# Designing a minibinder for elongation factor 1-beta

The surface this binder covers on elongation factor 1-beta is a patch of strands and two loops. One loop is largely polar, with serine and acidic side chains, while the other presents a phenylalanine among hydrophobic neighbours. The binder is a helical protein of 90 residues.

Target sequence: MGMVAMTYKLNPNSEVEDINAESIAEAVKSLASDSYDIQAVDVKPLAFGLKFVQVHVVMSDKEGGLSDAFEEKMSLIHGVGEIEVLSMGLL

Starting binder sequence: SPKLSKEEVEFIVNEFLEALEELWDKEGAPVFLQIARSESYLRKFIEGFQKETAEKYGFDLEAFDEEVYEILKDAFRKFVKKKLEELKNQ

Here is the predicted structure of the unmutated complex.
């Protein structure tokens, strides 16, 4: 049984008036737990002063559904729109 | 109050379209649909472009009035429509 390293791109929810990428990044950091080893949360430029959040997290692959649950938790953060998986790597 | 000439507006629109092509190549339809769905987010996007362009070329930011904003918004909408039709015909 091993671990999986996930890299996510959190796109802003365009229907949210006052999107704050830094607040999103802090909320993602608060999701850290025994199940979710958050390696990094970066605020990156998208275009013209707009920003997005990139998340690097390690979790167990021995039980199904951990990535789905983490993605659902992130989707509930105010201002988070579409979540893209940029990479997935078994450790 | 300052105004942009017709030639300056044409230059700015061309710069915008080139920037949109670059963003489309990097991000594709999902980002553009997110931007297009919200009038306030689209305004932030366009105003961000105007600010960067004014700094880059030395335009007076106050010259980017509501008429210029509407021209850029129309250009954005036409760009997205063209790109989505290209995907549909693939």
């Amino acid at each position: 049984m091993g671990m999986v390293a996930m890299t996510y791109k959190l796109n802003p929810n365009s229907e949210v008036e006052d999107i704050n990428a830094e607040s999103i990044a802090e909320a993602v950091k608060s999701l850290a737990s025994d199940s979710y080893d958050i390696q990094a949360v970066d605020v990156k430029p998208l275009a013209f002063g707009l920003k997005f959040v990139q998340v690097h997290v390690v979790m167990s692959d021995k039980e199904g559904g951990l990535s789905d649950a983490f993605e659902e938790k992130m989707s509930l953060i105010h201002g988070v729109g579409e979540i893209e998986v940029l990479s997935m790597g078994l450790l | 109050s300052p105004k942009l000439s017709k030639e300056e507006v044409e230059f700015i629109v061309n710069e915008f379209l080139e920037a949109l092509e670059e963003l489309w190549d990097k991000e594709g339809a999902p980002v553009f649909l997110q931007i297009a769905r919200s009038e306030s987010y689209l305004r932030k996007f366009i105003e961000g472009f105007q600010k960067e362009t004014a700094e880059k070329y030395g335009f007076d930011l106050e010259a980017f009035d509501e008429e210029v904003y509407e021209i850029l918004k129309d250009a954005f909408r036409k760009f997205v429509k063209k790109k989505l039709e290209e995907l549909k015909n693939q």

At the outset, the binder's first helix lies against target Lys9 and the stretch from Leu46 to Phe48. Its second helix reaches the polar loop at target Ser14, and its third spans both loops. All structures and outcomes here are computed by a structural model, and none has been verified by experiment. Each variant is compared with the parent sequence, meaning the best design up to that point.

1. Gain, loss or no change from Y41A? A predicted loss. Tyr41, in the binder's third helix, rests against target Pro12, Ser14, Ile19 and Leu50, linking the polar loop to the hydrophobic patch. Alanine is probably too small to span that gap, though the variant cannot be placed reliably on the target, so its contacts are unknown. Tyrosine stays.

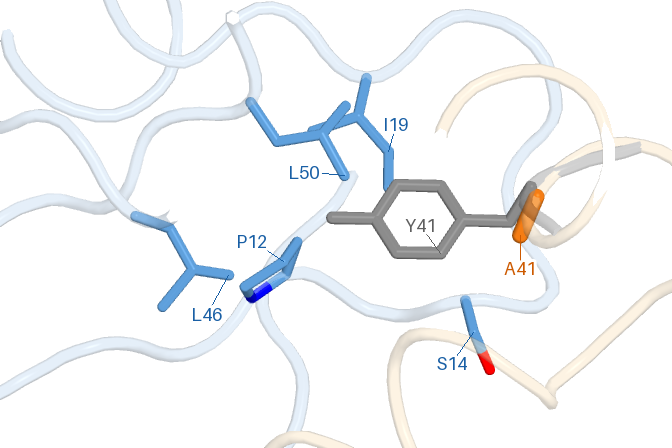
Y41A laid onto the parent's pose near target Pro12, Ser14, Ile19 and Leu50, with the old side chain gray, the new one orange and target residues blue. Dashes in these pictures mark polar contacts in a single prediction; the text goes by what most predictions agree on, which may be fewer bonds.

2. Any binding penalty from Q34V? None is predicted, and no bonus either. Gln34, in the binder's second helix, touches target Asn11 and hydrogen bonds to the Pro12 backbone and, through its own backbone, to Ser14. Valine gives up those bonds and sits against target Asn11 and Glu82. The new packing may offset the lost bonds, and the parent sequence is kept.

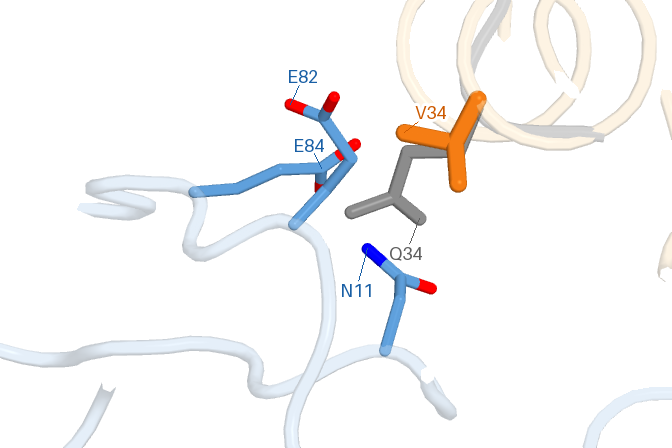
Q34V, with the old binder laid onto the new pose, near target Asn11, Glu82 and Glu84.

3. Is the variant with Q34N and R37K better, worse or the same as the parent sequence? Far better, by prediction. Binder Asn34 keeps the bond to the target's Pro12 backbone and hydrogen bonds with both backbone and side chain of Ser14. A turn along the helix, Lys37 settles against target Glu15, which arginine only grazed. Binder Ser40 loses its bond to target Glu17, and binder Tyr41 its contact with Pro12. The shorter side chains may fit the polar loop more closely, but neither can take the credit alone. Both are carried forward.

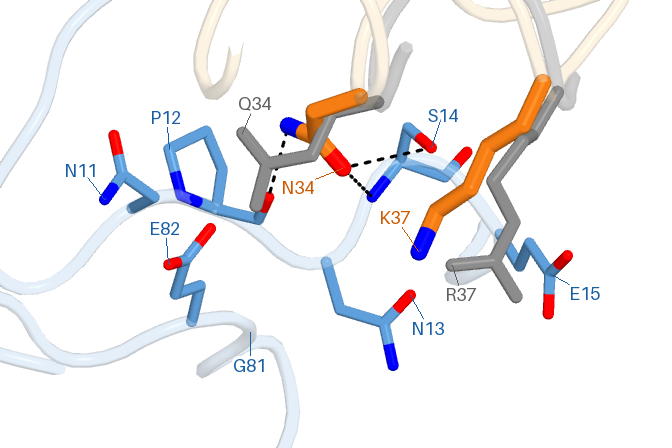
Q34N and R37K beside target Asn11, Pro12, Ser14 and Glu15.

4. Does E27M bring a gain, a loss or no change? A loss, in the model. Glu27, in the binder's first helix, forms a salt bridge with target Lys9 and leans on Leu46. Methionine keeps the Leu46 contact and reaches target Phe52, but has no charge to offer the lysine. The salt bridge appears to be worth more than the added packing, and glutamate stays.

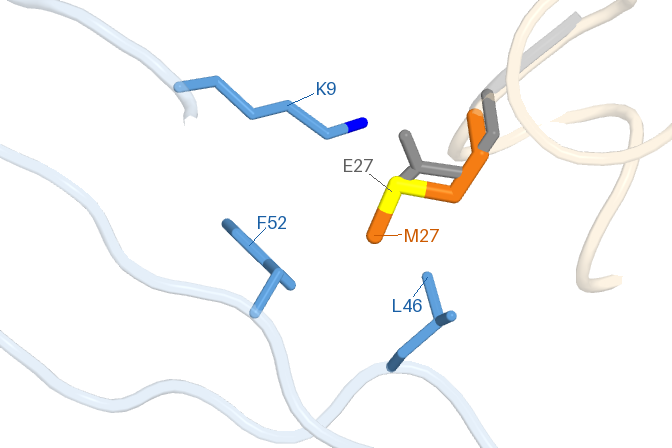
E27M with target Lys9, Leu46 and Phe52.

5. Is there a binding penalty for P30I? None; the prediction is a bonus. Pro30, early in the binder's second helix, hardly reaches target Glu82, whereas isoleucine lies against both Glu82 and Glu84 on the target strand. Glutamates have nonpolar stems beneath their charged tips, and covering these plausibly explains the gain. Ile30 joins the parent sequence.

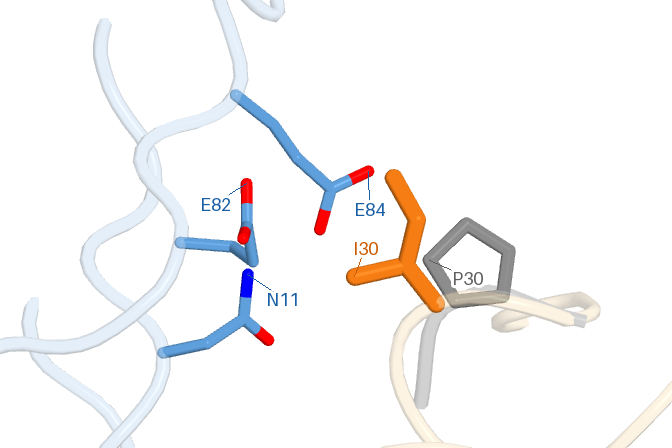
P30I with target Asn11, Glu82 and Glu84.

6. Are Y41H and F49Y together better, worse or the same for binding? Far worse, as modelled. Binder His41 still meets target Ser14 and Ile19 and adds a hydrogen bond to the Val16 backbone, but loses Leu50. Binder Tyr49, also in the third helix, contacts target Phe48 as phenylalanine did. Binder Asn34 loses its backbone-mediated bonds with the polar loop, although binder Ser40 gains contact with target Glu17 and binder Lys44 pairs with target Asp18. More polar rings may suit this patch poorly, but their effects cannot be separated. Neither is kept.

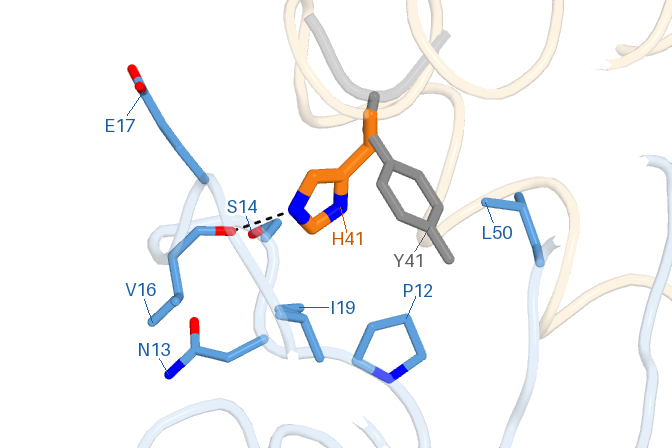
Y41H among target Ser14, Val16, Ile19 and Leu50.

7. Gain, loss or no change from K37N with E52V? A large predicted loss. Binder Asn37 only brushes target Glu15, where lysine made firm contact, and Val52 in the third helix nearly loses touch with target Phe48. Binder Asn34 also drops a bond to target Ser14, while binder Tyr41 regains Pro12. Lost reach at either substituted position could be responsible, and both substitutions are discarded.

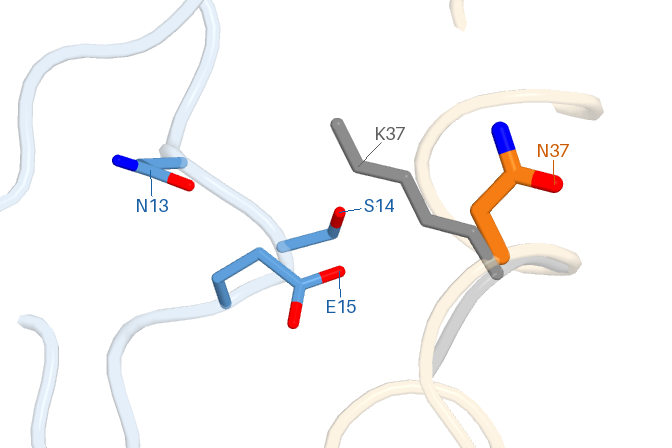
K37N near target Asn13, Ser14 and Glu15.

8. Does K26R cost any binding? No cost is predicted, and no benefit. Lys26, in the binder's first helix, has no lasting contact with the target, while arginine reaches the backbone of target Leu46 with a hydrogen bond. That bond may only repay the cost of pinning down a flexible side chain. Lysine stays.

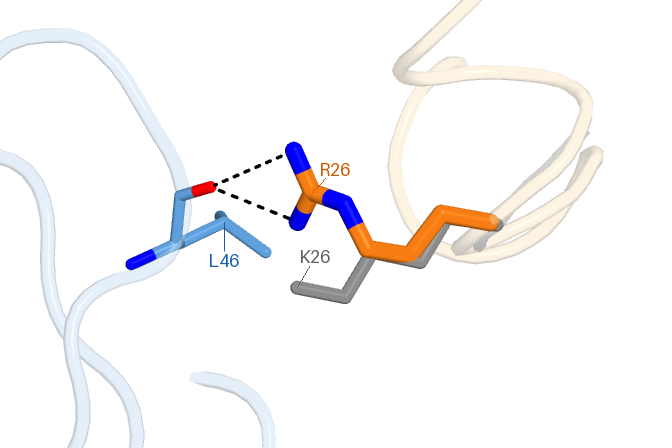
K26R beside target Leu46.

9. Is the variant with L23I and F49L better, worse or the same? It is predicted to be far worse. Ile23, in the binder's first helix, keeps target Ala47 and adds Phe48, binder Leu49 still touches Phe48, and binder Lys37 gains a salt bridge with target Glu15. These contacts do not explain the drop. Losing an aromatic partner for Phe48 or putting a beta-branched residue in a helix might, and the parent sequence stands.

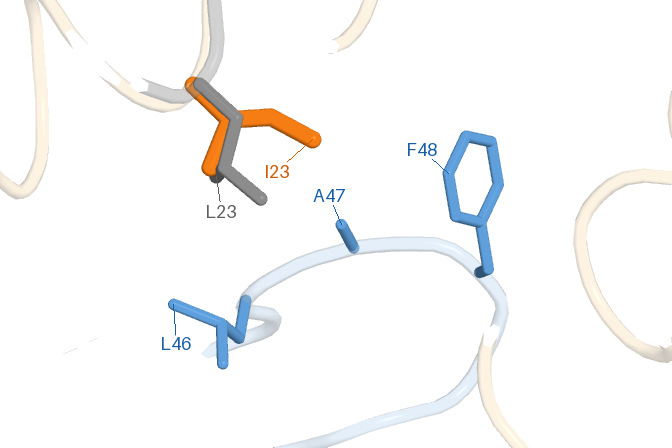
L23I with target Leu46, Ala47 and Phe48.

10. Do N34M and K88L give a gain, a loss or no change? A computed gain. Binder Met34 trades asparagine's side-chain hydrogen bonds for packing against target Pro12 and Ser14, while its backbone still bonds to Ser14. Binder Lys44 picks up a bond to the backbone of target Glu17. Position 88, in the fourth helix, has no stable target contact before or after. Better nonpolar fit at 34 is one possible explanation, but the substitutions are not tested apart. Both enter the parent sequence.

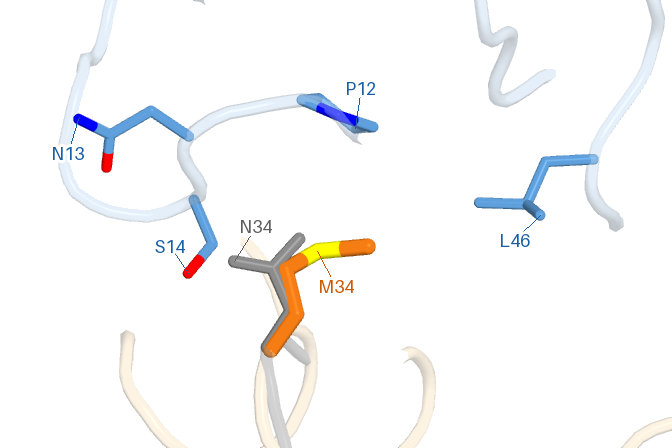
N34M with target Pro12, Asn13, Ser14 and Leu46.

11. Any binding penalty from D25E? None is expected, nor any bonus. Neither acid at this position in the binder's first helix holds a contact with the target, and the charge is unchanged. A salt bridge appears between binder Lys37 and target Glu15 without evident benefit. Aspartate stays.

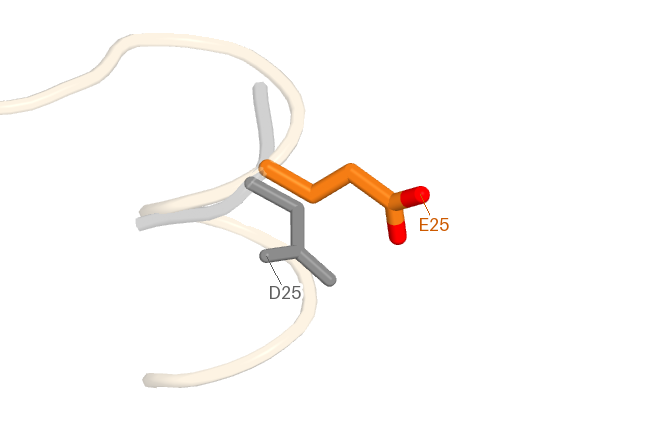
D25E, with no target residue close enough to be drawn.

12. Is V31Y better, worse or the same as the parent sequence? Far worse, in the prediction. Val31, in the binder's second helix, sits against target Leu46, as does tyrosine. Binder Ile30, however, loses target Glu84, even as binder Lys37 pairs with target Glu15. The bulky ring may wedge this end of the helix away from the strands. Valine is retained.

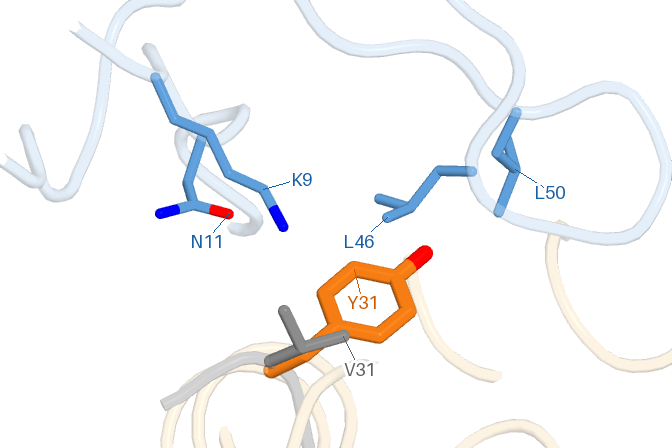
V31Y among target Lys9, Asn11, Leu46 and Leu50.

13. Gain, loss or no change from V31K plus F49L? A large modelled loss. In the parent sequence, Val31 and Phe49 cover target Leu46 and Phe48, but the variant has no dependable bound arrangement to compare. A charge beside Leu46 and the loss of an aromatic ring are both plausible causes. Neither substitution is adopted.

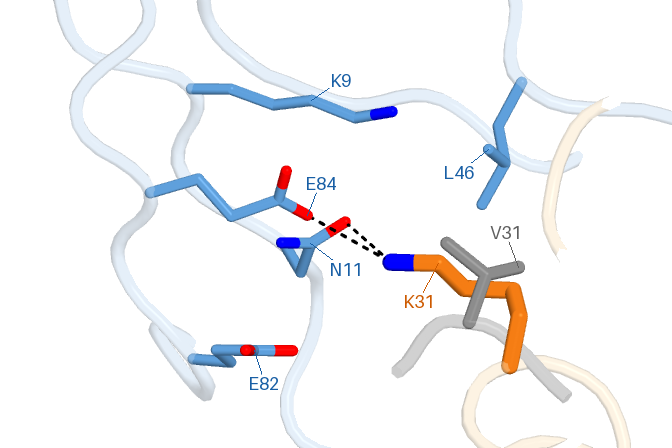
V31K near target Lys9, Leu46, Glu82 and Glu84.

14. Is there a binding penalty for V31I with F49L? Yes, a large predicted one. Binder Ile31 and Leu49 keep their respective partners, target Leu46 and Phe48. Binder Lys44 loses its bond to the target's Glu17 backbone, while binder Lys37 gains a salt bridge with Glu15. Every variant containing F49L has fared badly, which casts suspicion on it, though it never appears alone. The parent sequence is unchanged.

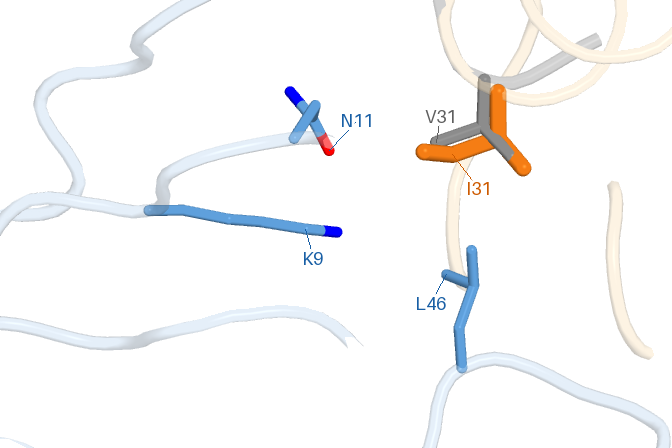
V31I with target Lys9, Asn11 and Leu46.

15. Is the variant with L33E and M34Q better, worse or the same? Far worse, as computed. Binder Gln34 keeps methionine's contacts with target Pro12 and Ser14 and adds a bond to the Pro12 backbone, while binder Lys44 lets go of target Glu17. Position 33, also in the second helix, stays clear of lasting target contact. The contacts explain little here; glutamate might unsettle the binder's fold or be repelled by this acidic surface. Both substitutions are dropped.

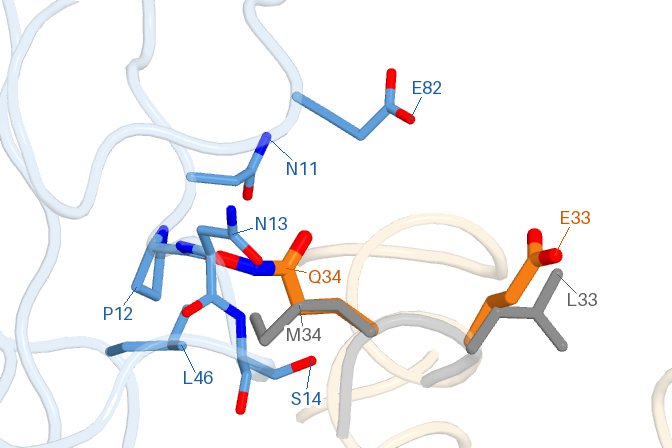
M34Q and L33E with target Asn11, Pro12, Ser14 and Glu82.

16. Gain, loss or no change from E27K and V31F? A large predicted loss. Both new binder residues still touch target Leu46, but Lys27 puts a like charge beside target Lys9 in place of the salt bridge. Binder Ile30 loses target Glu82 and Glu84, and binder Met34 its packing against Ser14. New contacts from binder Leu23 to target Phe48 and binder Lys37 to target Glu15 do not compensate. Repulsion and crowding may both contribute, and the variant is set aside.

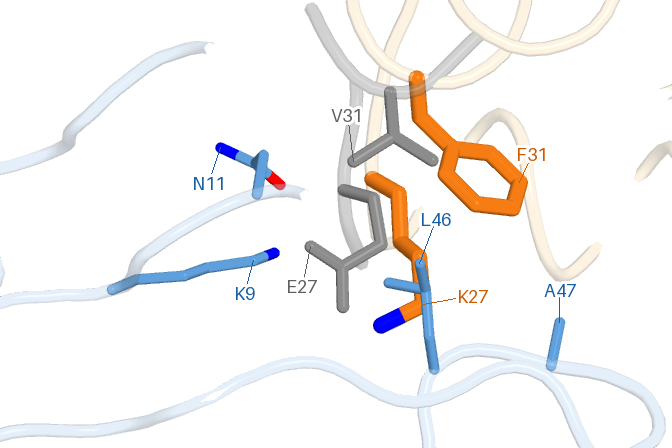
E27K and V31F with target Lys9, Asn11, Leu46 and Ala47.

The best design overall is variant 10, which differs from the start by P30I, Q34M, R37K and K88L. It is predicted to bind far better than the starting design, and its interface is modelled with confidence.

Final binder sequence: SPKLSKEEVEFIVNEFLEALEELWDKEGAIVFLMIAKSESYLRKFIEGFQKETAEKYGFDLEAFDEEVYEILKDAFRKFVKKKLEELLNQ

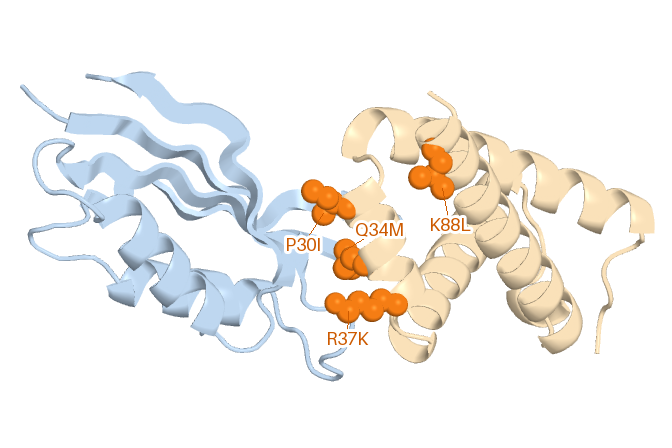
The final complex, with the target pale blue, the binder pale orange and side chains that differ from the start as orange spheres.

What does this target want from a binder? Over its hydrophobic patch, the predictions favor nonpolar cover: binder Val31 on target Leu46, Leu23 on Ala47, and binder Ala19, Phe45 and Phe49, joined by Glu52, around target Phe48. A large aromatic, binder Tyr41, links this patch to the polar loop.

Along that loop, they favor binder Met34 against target Pro12 and Ser14 and a long Lys37 against Glu15, with binder Ser38 and Lys44 bonding to the target backbone. On the strands, they favor an acid at binder position 27 for target Lys9, and isoleucine at 30 across target Glu82 and Glu84.

The predictions argue against shrinking binder Tyr41, removing the charge at 27 or putting a bulky ring at 31. Paired substitutions also suggest, less firmly, avoiding leucine at 49, an acid at 33 and shorter side chains at 37 and 52. An added hydrogen bond or salt bridge at the rim is not enough by itself to improve predicted binding.